# Substitutions at an antibody interface with a bacterial partition protein

The surface that the antibody Fv covered on its target, a bacterial partition protein, comprised an arginine-rich stretch of loop and strand and a neighbouring, partly hydrophobic helical patch. The effect of each substitution was inferred from computed structures, so neither structures nor outcomes were measured.

Target sequence: MIAFESKAVINPTAFKEVLLVGGVESATIRVADKGLVLVLRIAGEDRILGQYRGGPRYFRSLDGAVSLLIQHGIYQLEADVKGWKPKTLTKKGGELLSGISIEP

Starting design, numbered sequentially along each chain: VH: QVQLVQSGAEVKKPGASVKVSCKASGYTFTKYWMEWVRQAPRQGLEWMGEINPASGETRLNQKFKDRVTMTRDTSTSTVYMELSSLRSEDTAVYYCARWGQQEGMDYWGQGTLVTVSS VL: DIVMTQTPLSLSVTPGQPASISCRSSQSVQEFLFQQYLYWYLHKPGQPPQLLIYEADMLYSGVPDRFSGSGSGTDFTLKISRVEAEDVGVYYCMQALQLPVTFGGGTKVEIK

Predicted structure:
Amino acid sequence: MIAFESKAVINPTAFKEVLLVGGVESATIRVADKGLVLVLRIAGEDRILGQYRGGPRYFRSLDGAVSLLIQHGIYQLEADVKGWKPKTLTKKGGELLSGISIEP
Amino acid sequence: QVQLVQSGAEVKKPGASVKVSCKASGYTFTKYWMEWVRQAPRQGLEWMGEINPASGETRLNQKFKDRVTMTRDTSTSTVYMELSSLRSEDTAVYYCARWGQQEGMDYWGQGTLVTVSS
Amino acid sequence: DIVMTQTPLSLSVTPGQPASISCRSSQSVQEFLFQQYLYWYLHKPGQPPQLLIYEADMLYSGVPDRFSGSGSGTDFTLKISRVEAEDVGVYYCMQALQLPVTFGGGTKVEIK
């Protein structure tokens, strides 16, 4: 049993196979505890792009996650960025600029 | 507060077996693969294999073929590495290390010296 | 197996001066555009190895920012901008894209 099971994780090999047959129906970038995760709709179900040793793949930036999608022909996506700290809203050292809130 | 505590040093004769334990604390044991790495005197680091504590699945370095067995006990958050048919070349410090999700081997045990002498 | 080749074998560095260590893999350790399965470790005498850099260029939490990593594909570099006495030890690169996980032969850094 995989220890990280909030959504089914798809490993990189399986993801590549799905891409070959055009099987990604939609993509959503979401904020998680260690960074951004990529949620893919495949065969009517949501899967999180994972790592070979299990667990989600975390992206350190929207640009990185979007770049992966663009390289695989995915140009439409949704993003839920509640709680994300983009570089332009942070100081050196990662602290938010004064007066900025990233949560409702 | 992640901590990996290994069993104590061992002295063995050629042909014997050794079983090293690694007890994990401070994190969810079943969420992270555990690695075993050794270093013989005056040598570099050598990966021996890994175990998924949730499933018990192992992936072993073929160099050790059937001489190495890795197991775990989820009730005690402990992994074990057993090396059989010991040779003098197996004299080394044996480390367990947790595989962080993207960070690689981020936390290491203190090491267990295994000496194989005639 | 992916062979990891480090150069130089050893460095003798005056305190406060920079150091640079090269790691070359026999095959690409890159998956996707930006994921490098390349790691740097420091092994000090009497201690277990400690992680410095993951994914080729990401500084591990608590590691001083005088350490930096760079490179992609098959060619990687670890730099120490100003070597300090506590940096003495053997540095290893490691790849984890392909099993078996393999380490470079190590680079010993000493203070002269």
């Amino acid at each position: 049993m995989i220890a990280f099971e909030s959504k089914a994780v798809i490993n990189p090999t399986a993801f590549k196979e799905v891409l070959l047959v055009g099987g990604v129906e939609s993509a959503t970038i979401r904020v998680a505890d260690k960074g951004l995760v990529l949620v893919l709709r495949i065969a009517g179900e949501d899967r999180i792009l994972g790592q070979y040793r299990g667990g989600p793949r975390y992206f350190r930036s929207l640009d990185g996650a979007v770049s992966l999608l663009i390289q695989h022909g995915i140009y439409q996506l949704e993003a839920d960025v509640k709680g994300w700290k983009p570089k332009t809203l942070t100081k050196k050292g990662g602290e938010l600029l004064s007066g900025i809130s990233i949560e409702p | 507060q992640v901590q990996l505590v290994q069993s104590g040093a061992e002295v063995k004769k050629p042909g014997a077996s050794v079983k090293v334990s690694c007890k994990a604390s401070g994190y969810t044991f079943t969420k992270y693969w555990m690695e075993w790495v050794r270093q013989a005197p005056r040598q570099g680091l050598e990966w021996m294999g890994e175990i998924n504590p949730a499933s018990g699945e192992t992936r072993l370095n073929q160099k050790f073929k059937d001489r190495v067995t890795m197991t775990r006990d989820t009730s005690t958050s402990t992994v074990y590495m057993e090396l059989s048919s010991l040779r003098s070349e197996d004299t080394a410090v044996y480390y367990c290390a947790r595989w962080g999700q993207q960070e690689g081997m981020d936390y290491w045990g203190q090491g267990t010296l295994v000496t194989v002498s005639s | 197996d992916i062979v990891m080749t480090q150069t130089p074998l050893s460095l003798s560095v005056t305190p406060g001066q920079p150091a640079s260590i090269s790691c070359r893999s026999s095959q690409s350790v890159q998956e996707f555009l930006f994921q490098q399965y390349l790691y740097w470790y420091l092994h000090k005498p009497g201690q277990p190895p400690q992680l410095l850099i993951y994914e080729a260029d990401m500084l591990y939490s608590g590691v001083p920012d005088r350490f930096s990593g760079s490179g992609s594909g098959t060619d990687f570099t670890l730099k120490i901008s100003r070597v300090e006495a506590e940096d003495v030890g053997v540095y290893y690169c490691m790849q984890a894209l392909q099993l078996p996980v393999t380490f470079g032969g190590g680079t010993k850094v000493e203070i002269k």

Initially, heavy-chain Trp33, Glu35, Glu50 and Trp99 surrounded target Arg53, while heavy-chain Gln102 lay against target Gln51, Arg57 and Tyr58. Light-chain Phe32 rested on the helices, and acidic residues of light-chain CDR-L2 paired with target Arg57 and Arg60.

## Light-chain Met58Val

When light-chain Met58Val was introduced, the binder was predicted to bind more strongly. Both side chains at this CDR-L2 position touched target Arg60, so the local contact did not explain the gain. Elsewhere, light-chain Leu33 reached target Pro12 and Phe15, while light-chain Glu31 lost its salt bridge to target Lys16. This mutant became the working design.

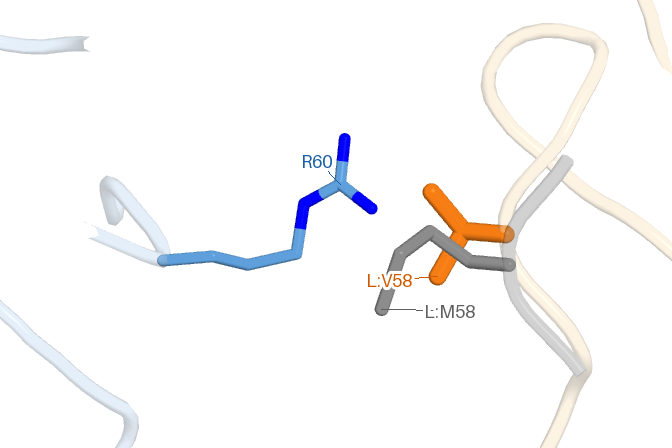
Light-chain Met58Val is shown beside target Arg60, with the old side chain gray, the new one orange and the target blue. The close-ups each come from a single predicted structure, whose polar contacts are dashed; a bond that most other predictions lack is treated as absent in the text.

## Heavy-chain Gln102His

Heavy-chain Gln102His was made in CDR-H3, and the predicted outcome was a steep decline in binding. Glutamine had packed against target Gln51 and hydrogen-bonded to the backbone of target Tyr58. A rigid ring may have been unable to reproduce that geometry, but the mutant could not be placed reliably. Glutamine was kept.

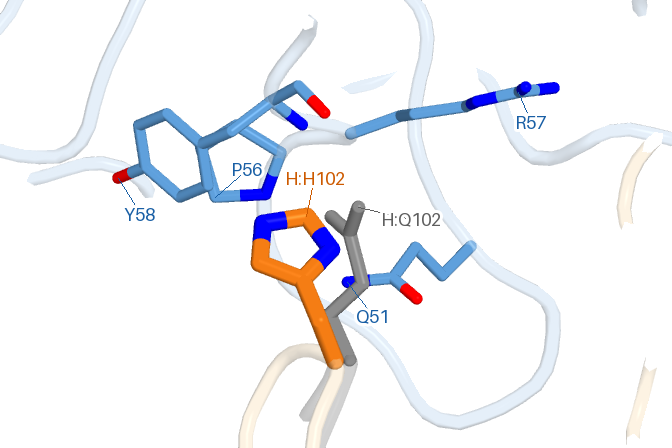
Heavy-chain Gln102His is laid onto the earlier pose beside target Gln51, Arg57 and Tyr58.

## Heavy-chain Gln101Asn and light-chain Gln35Trp

After heavy-chain Gln101Asn and light-chain Gln35Trp, the binder showed a computed gain in affinity over the working design. Heavy-chain residue 101 only grazed the target in either form. The CDR-L1 tryptophan retained glutamine's contact with target Arg57 and extended to the hydrophobic target residues Leu49 and Phe59. Neither substitution was tested alone, and both were carried forward.

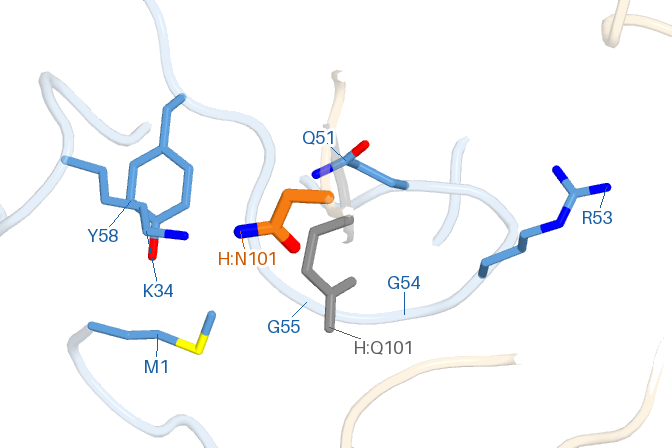
Heavy-chain Gln101Asn is shown with target residues including Lys34, Gln51, Gly54 and Tyr58.

## Light-chain Glu31Met and Leu33Arg

With light-chain Glu31Met and Leu33Arg in CDR-L1, the binder was expected to bind less strongly. Methionine still touched target Lys16 and Tyr52 but lost glutamate's salt bridge and hydrogen bond to them. Arginine met target Gln71 as leucine had, while bringing a charge near the helical patch. Either could have been responsible, and neither was kept.

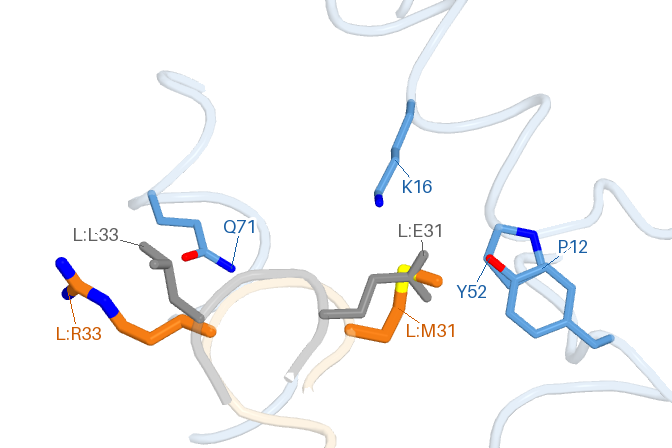
Light-chain Glu31Met and Leu33Arg appear with target Pro12, Lys16, Tyr52 and Gln71.

## Heavy-chain Trp99Tyr and light-chain Tyr37Phe

Heavy-chain Trp99Tyr and light-chain Tyr37Phe were combined, with essentially no change in predicted binding. The new rings lay against target Arg53 and Tyr52, respectively, as the old ones had, suggesting that an aromatic face sufficed at each site. The working design was retained.

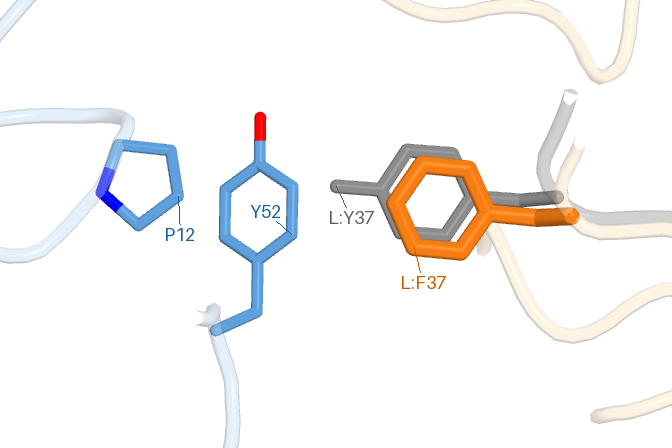
Light-chain Tyr37Phe is shown with target Pro12 and Tyr52.

## Light-chain Phe32Val and Leu97Ile

After light-chain Phe32Val and Leu97Ile, modelled affinity fell far below that of the working design. Phenylalanine had spanned target Pro12, Phe15, Lys16, Leu68 and His72, whereas valine reached only Pro12. In CDR-L3, isoleucine made a backbone hydrogen bond to target Tyr52, which leucine had merely brushed. Reduced coverage of the helices was the likelier cause, although it was not isolated. Both were discarded.

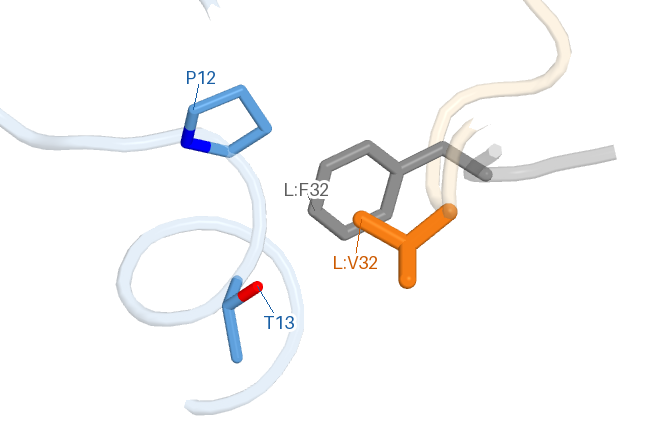
Light-chain Phe32Val appears near target Pro12 and Thr13, with the old binder laid onto the new pose.

## Heavy-chain Trp99Tyr and light-chain Trp35Glu

When heavy-chain Trp99Tyr was paired with light-chain Trp35Glu, the binder was predicted to bind much less strongly. Tyrosine again preserved contact with target Arg53. Glutamate formed a salt bridge with target Arg57 but gave up target Leu49 and Phe59. Because the tyrosine had been tolerated in another pairing, suspicion fell on glutamate, whose charge may have been costly to bury. Neither was adopted.

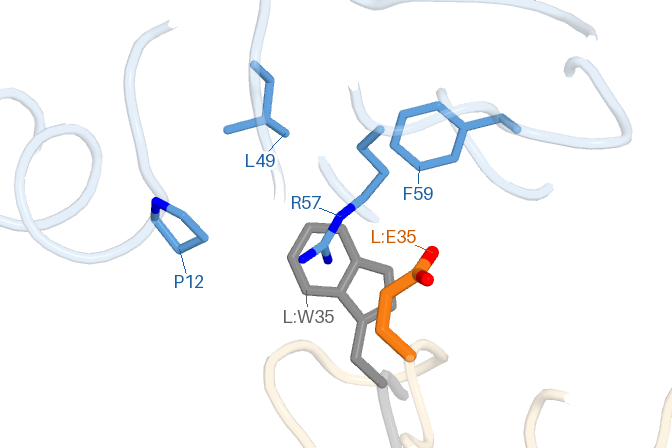
Light-chain Trp35Glu is shown with target Pro12, Leu49, Arg57 and Phe59.

## Light-chain Glu31Asp and Trp35Gln

Light-chain Glu31Asp and Trp35Gln were introduced together, and the computed outcome was an improvement in binding. The shorter aspartate lost glutamate's bonds to target Lys16 and Tyr52. The restored glutamine stayed against target Arg57, exchanging contact with target Leu49 and Phe59 for a hydrogen bond to target Gln51.

The pose also shifted: light-chain Phe32 gained a backbone hydrogen bond to target His72, and light-chain Leu33 moved onto target Pro12 and Phe15. This reseating may have outweighed the lost contacts. Both substitutions entered the working design, their separate contributions unresolved.

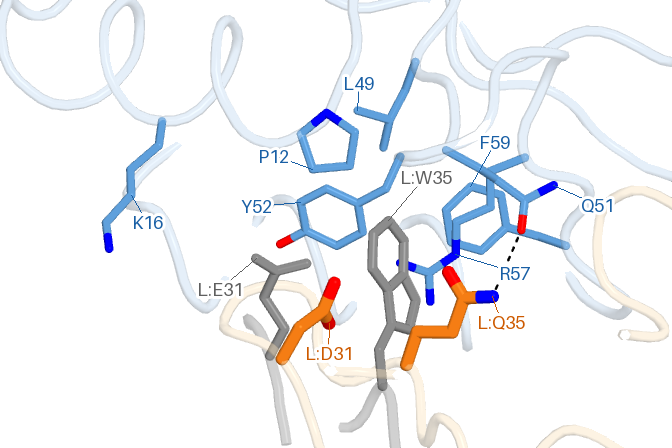
Light-chain Glu31Asp and Trp35Gln appear with target residues including Lys16, Gln51, Tyr52 and Arg57.

## Light-chain Leu59Arg

After light-chain Leu59Arg, predicted affinity was about level with that of the working design. Neither residue at this CDR-L2 position made a persistent target contact, which probably explained the indifference to charge. Leucine was retained.

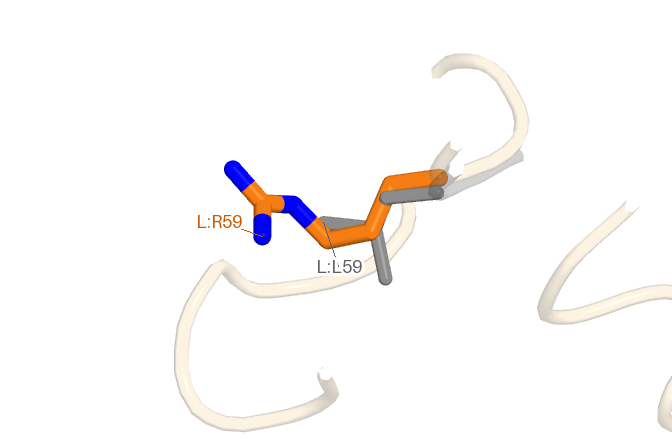
Light-chain Leu59Arg is shown with no target residue close enough to draw.

## Heavy-chain Glu103Gly

With heavy-chain Glu103Gly, the binder was expected to bind far more weakly. Glutamate had held no stable target contact, and glycine only skimmed target Gln51. However, heavy-chain Asn101 lost its hydrogen bond to the backbone of target Pro56, and heavy-chain Gln102 its packing against target Gln51 and Arg57. The flexible glycine may have loosened CDR-H3, and it was not kept.

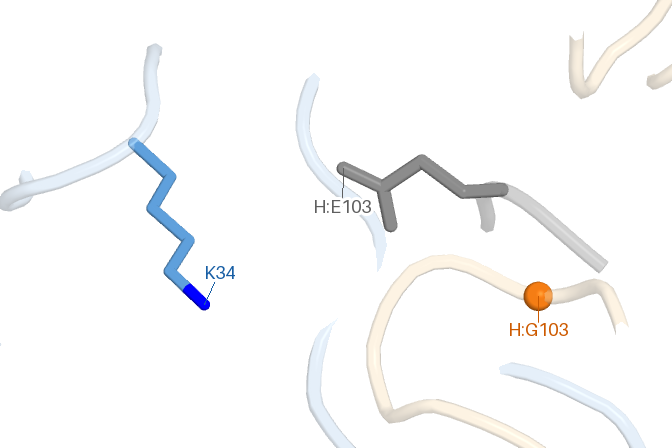
Heavy-chain Glu103Gly is shown with target Lys34.

## Light-chain Phe34Gln

Light-chain Phe34Gln was made in CDR-L1, leaving modelled binding about the same. Glutamine preserved the packing against target Gln71 and added a hydrogen bond to it, perhaps offsetting the loss of the ring. The working design kept phenylalanine.

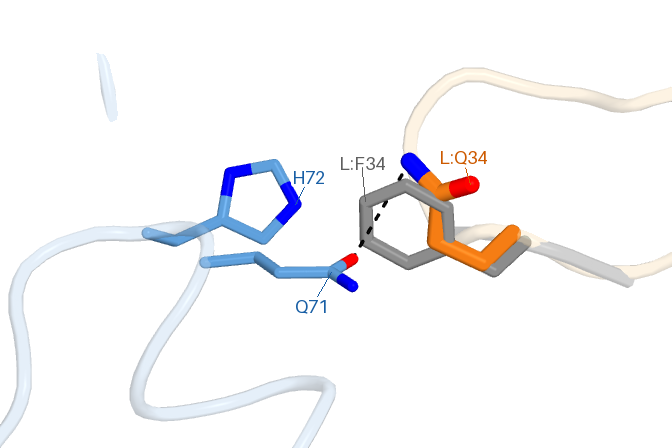
Light-chain Phe34Gln appears beside target Gln71 and His72.

## Heavy-chain Glu50Lys

After heavy-chain Glu50Lys, the binder showed approximate parity in computed affinity with the working design. In CDR-H2, a salt bridge to target Arg53 gave way to a nearby like charge, and heavy-chain Trp33 lost its hold on that arginine. Light-chain Tyr37 may have compensated by packing against it and hydrogen-bonding to the backbone of target Tyr52. The substitution was not carried forward.

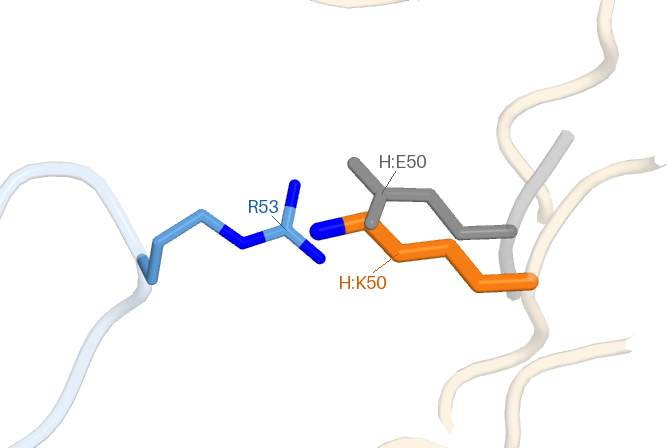
Heavy-chain Glu50Lys is shown beside target Arg53.

## Light-chain Val101Phe

When light-chain Val101Phe was introduced, the binder was predicted to bind more strongly. In CDR-L3, valine had scarcely reached target Arg53, whereas phenylalanine packed against it, plausibly because aromatic faces suit the flat, cationic guanidinium group. Heavy-chain Asn101 and Gln102 gained hydrogen bonds to the target's Gly54 backbone and Gln51, respectively, although heavy-chain Glu35 lost its salt bridge to target Arg53. This mutant became the working design.

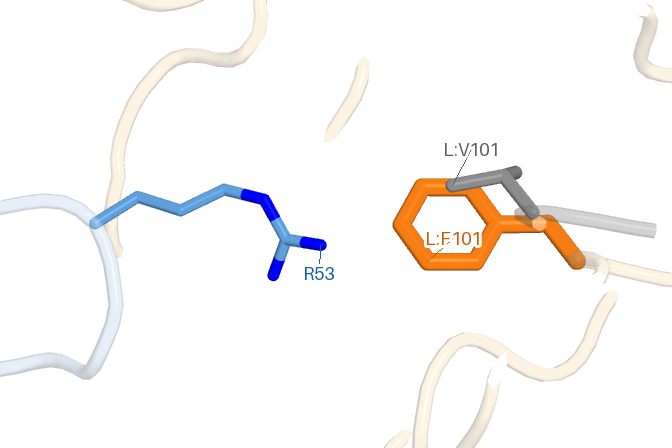
Light-chain Val101Phe is shown beside target Arg53.

## Heavy-chain Trp33Tyr

Heavy-chain Trp33Tyr was made in CDR-H1, and predicted binding declined. Both rings touched target Arg53, but the smaller one may have seated it differently: its salt bridge with heavy-chain Glu35 returned, while heavy-chain Asn101 and Gln102 lost their newly gained hydrogen bonds. Tryptophan was retained.

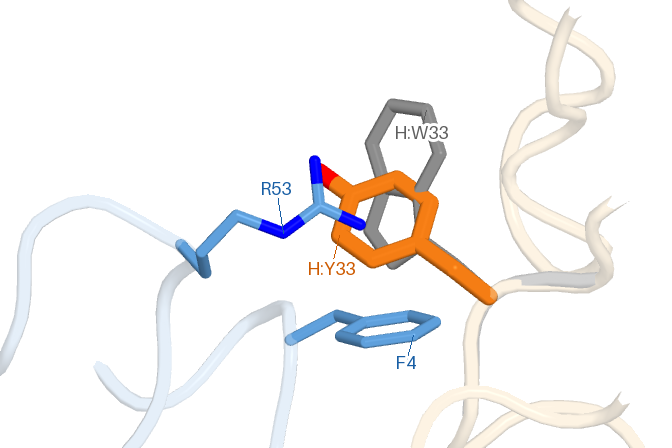
Heavy-chain Trp33Tyr appears with target Phe4 and Arg53, with the old binder laid onto the new pose.

## Light-chain Gln35Arg

After light-chain Gln35Arg, the binder showed a loss in modelled affinity relative to the working design. Like glutamine, arginine hydrogen-bonded to target Gln51 and lay against target Arg57. Its positive charge may have been unfavorable there, and CDR-H3 lost hydrogen bonds to target Gly54 and Gln51. Glutamine was kept.

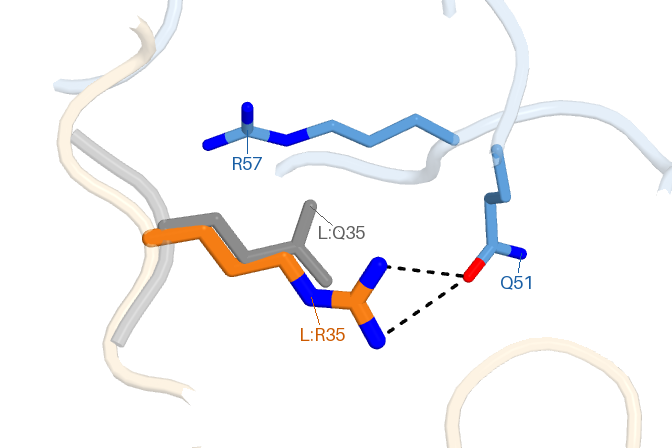
Light-chain Gln35Arg is shown with target Gln51 and Arg57.

## Heavy-chain Lys31Trp and Trp99Glu

With heavy-chain Lys31Trp and Trp99Glu, the binder was expected to bind much less strongly. Heavy-chain residue 31 remained peripheral, brushing the target's N-terminus instead of target Arg53. Despite its complementary charge, glutamate hardly reached that arginine, and heavy-chain Trp33 also lost contact with it. Loss of aromatic packing was a plausible cause, though the substitutions were not separated. Neither was kept.

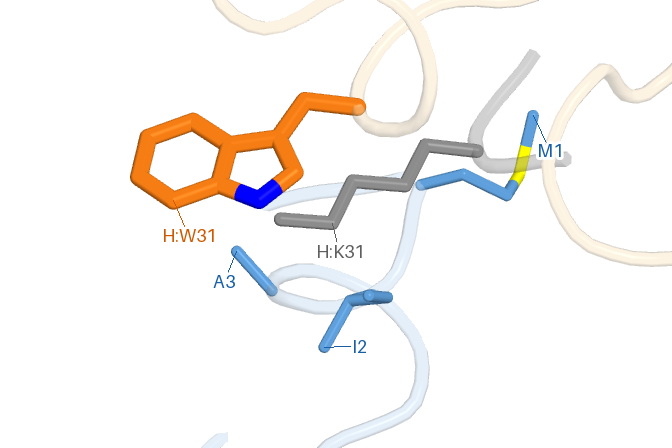
Heavy-chain Lys31Trp appears with target Met1, Ile2 and Ala3.

## The resulting design and the target's preferences

The best design overall carried heavy-chain Gln101Asn and light-chain Glu31Asp, Met58Val and Val101Phe. Its interface was modelled confidently, and its predicted binding was far stronger than that of the starting design.

Final design: VH: QVQLVQSGAEVKKPGASVKVSCKASGYTFTKYWMEWVRQAPRQGLEWMGEINPASGETRLNQKFKDRVTMTRDTSTSTVYMELSSLRSEDTAVYYCARWGNQEGMDYWGQGTLVTVSS VL: DIVMTQTPLSLSVTPGQPASISCRSSQSVQDFLFQQYLYWYLHKPGQPPQLLIYEADVLYSGVPDRFSGSGSGTDFTLKISRVEAEDVGVYYCMQALQLPFTFGGGTKVEIK

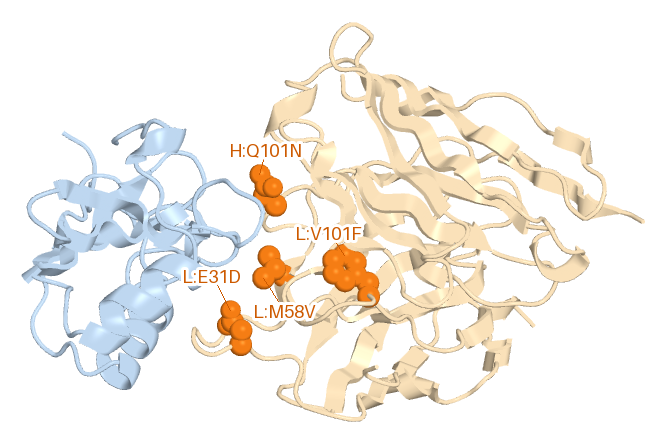
The whole complex is shown with the target pale blue, the binder pale orange and side chains differing from the start as orange spheres.

The predictions favored an aromatic enclosure for target Arg53, built from heavy-chain Trp33 and Trp99 and light-chain Phe101. Tyrosine appeared acceptable at heavy-chain position 99 but was poorer at 33, and the salt bridge from heavy-chain Glu50 was dispensable. Along the adjoining loop and strand, they favored neutral amides able to hydrogen-bond: heavy-chain Asn101 and Gln102 and light-chain Gln35. Large hydrophobic side chains at light-chain positions 32 and 33 covered the helices, while light-chain Asp57 and Val58 met target Arg60.

The predictions argued against histidine at heavy-chain position 102, glycine at heavy-chain 103 and arginine at light-chain 35. Paired substitutions also cautioned against shrinking light-chain Phe32, or placing glutamate at light-chain 35 or heavy-chain 99. Although this surface was rich in arginine, the predictions generally favored packing and neutral hydrogen bonds over added negative charge.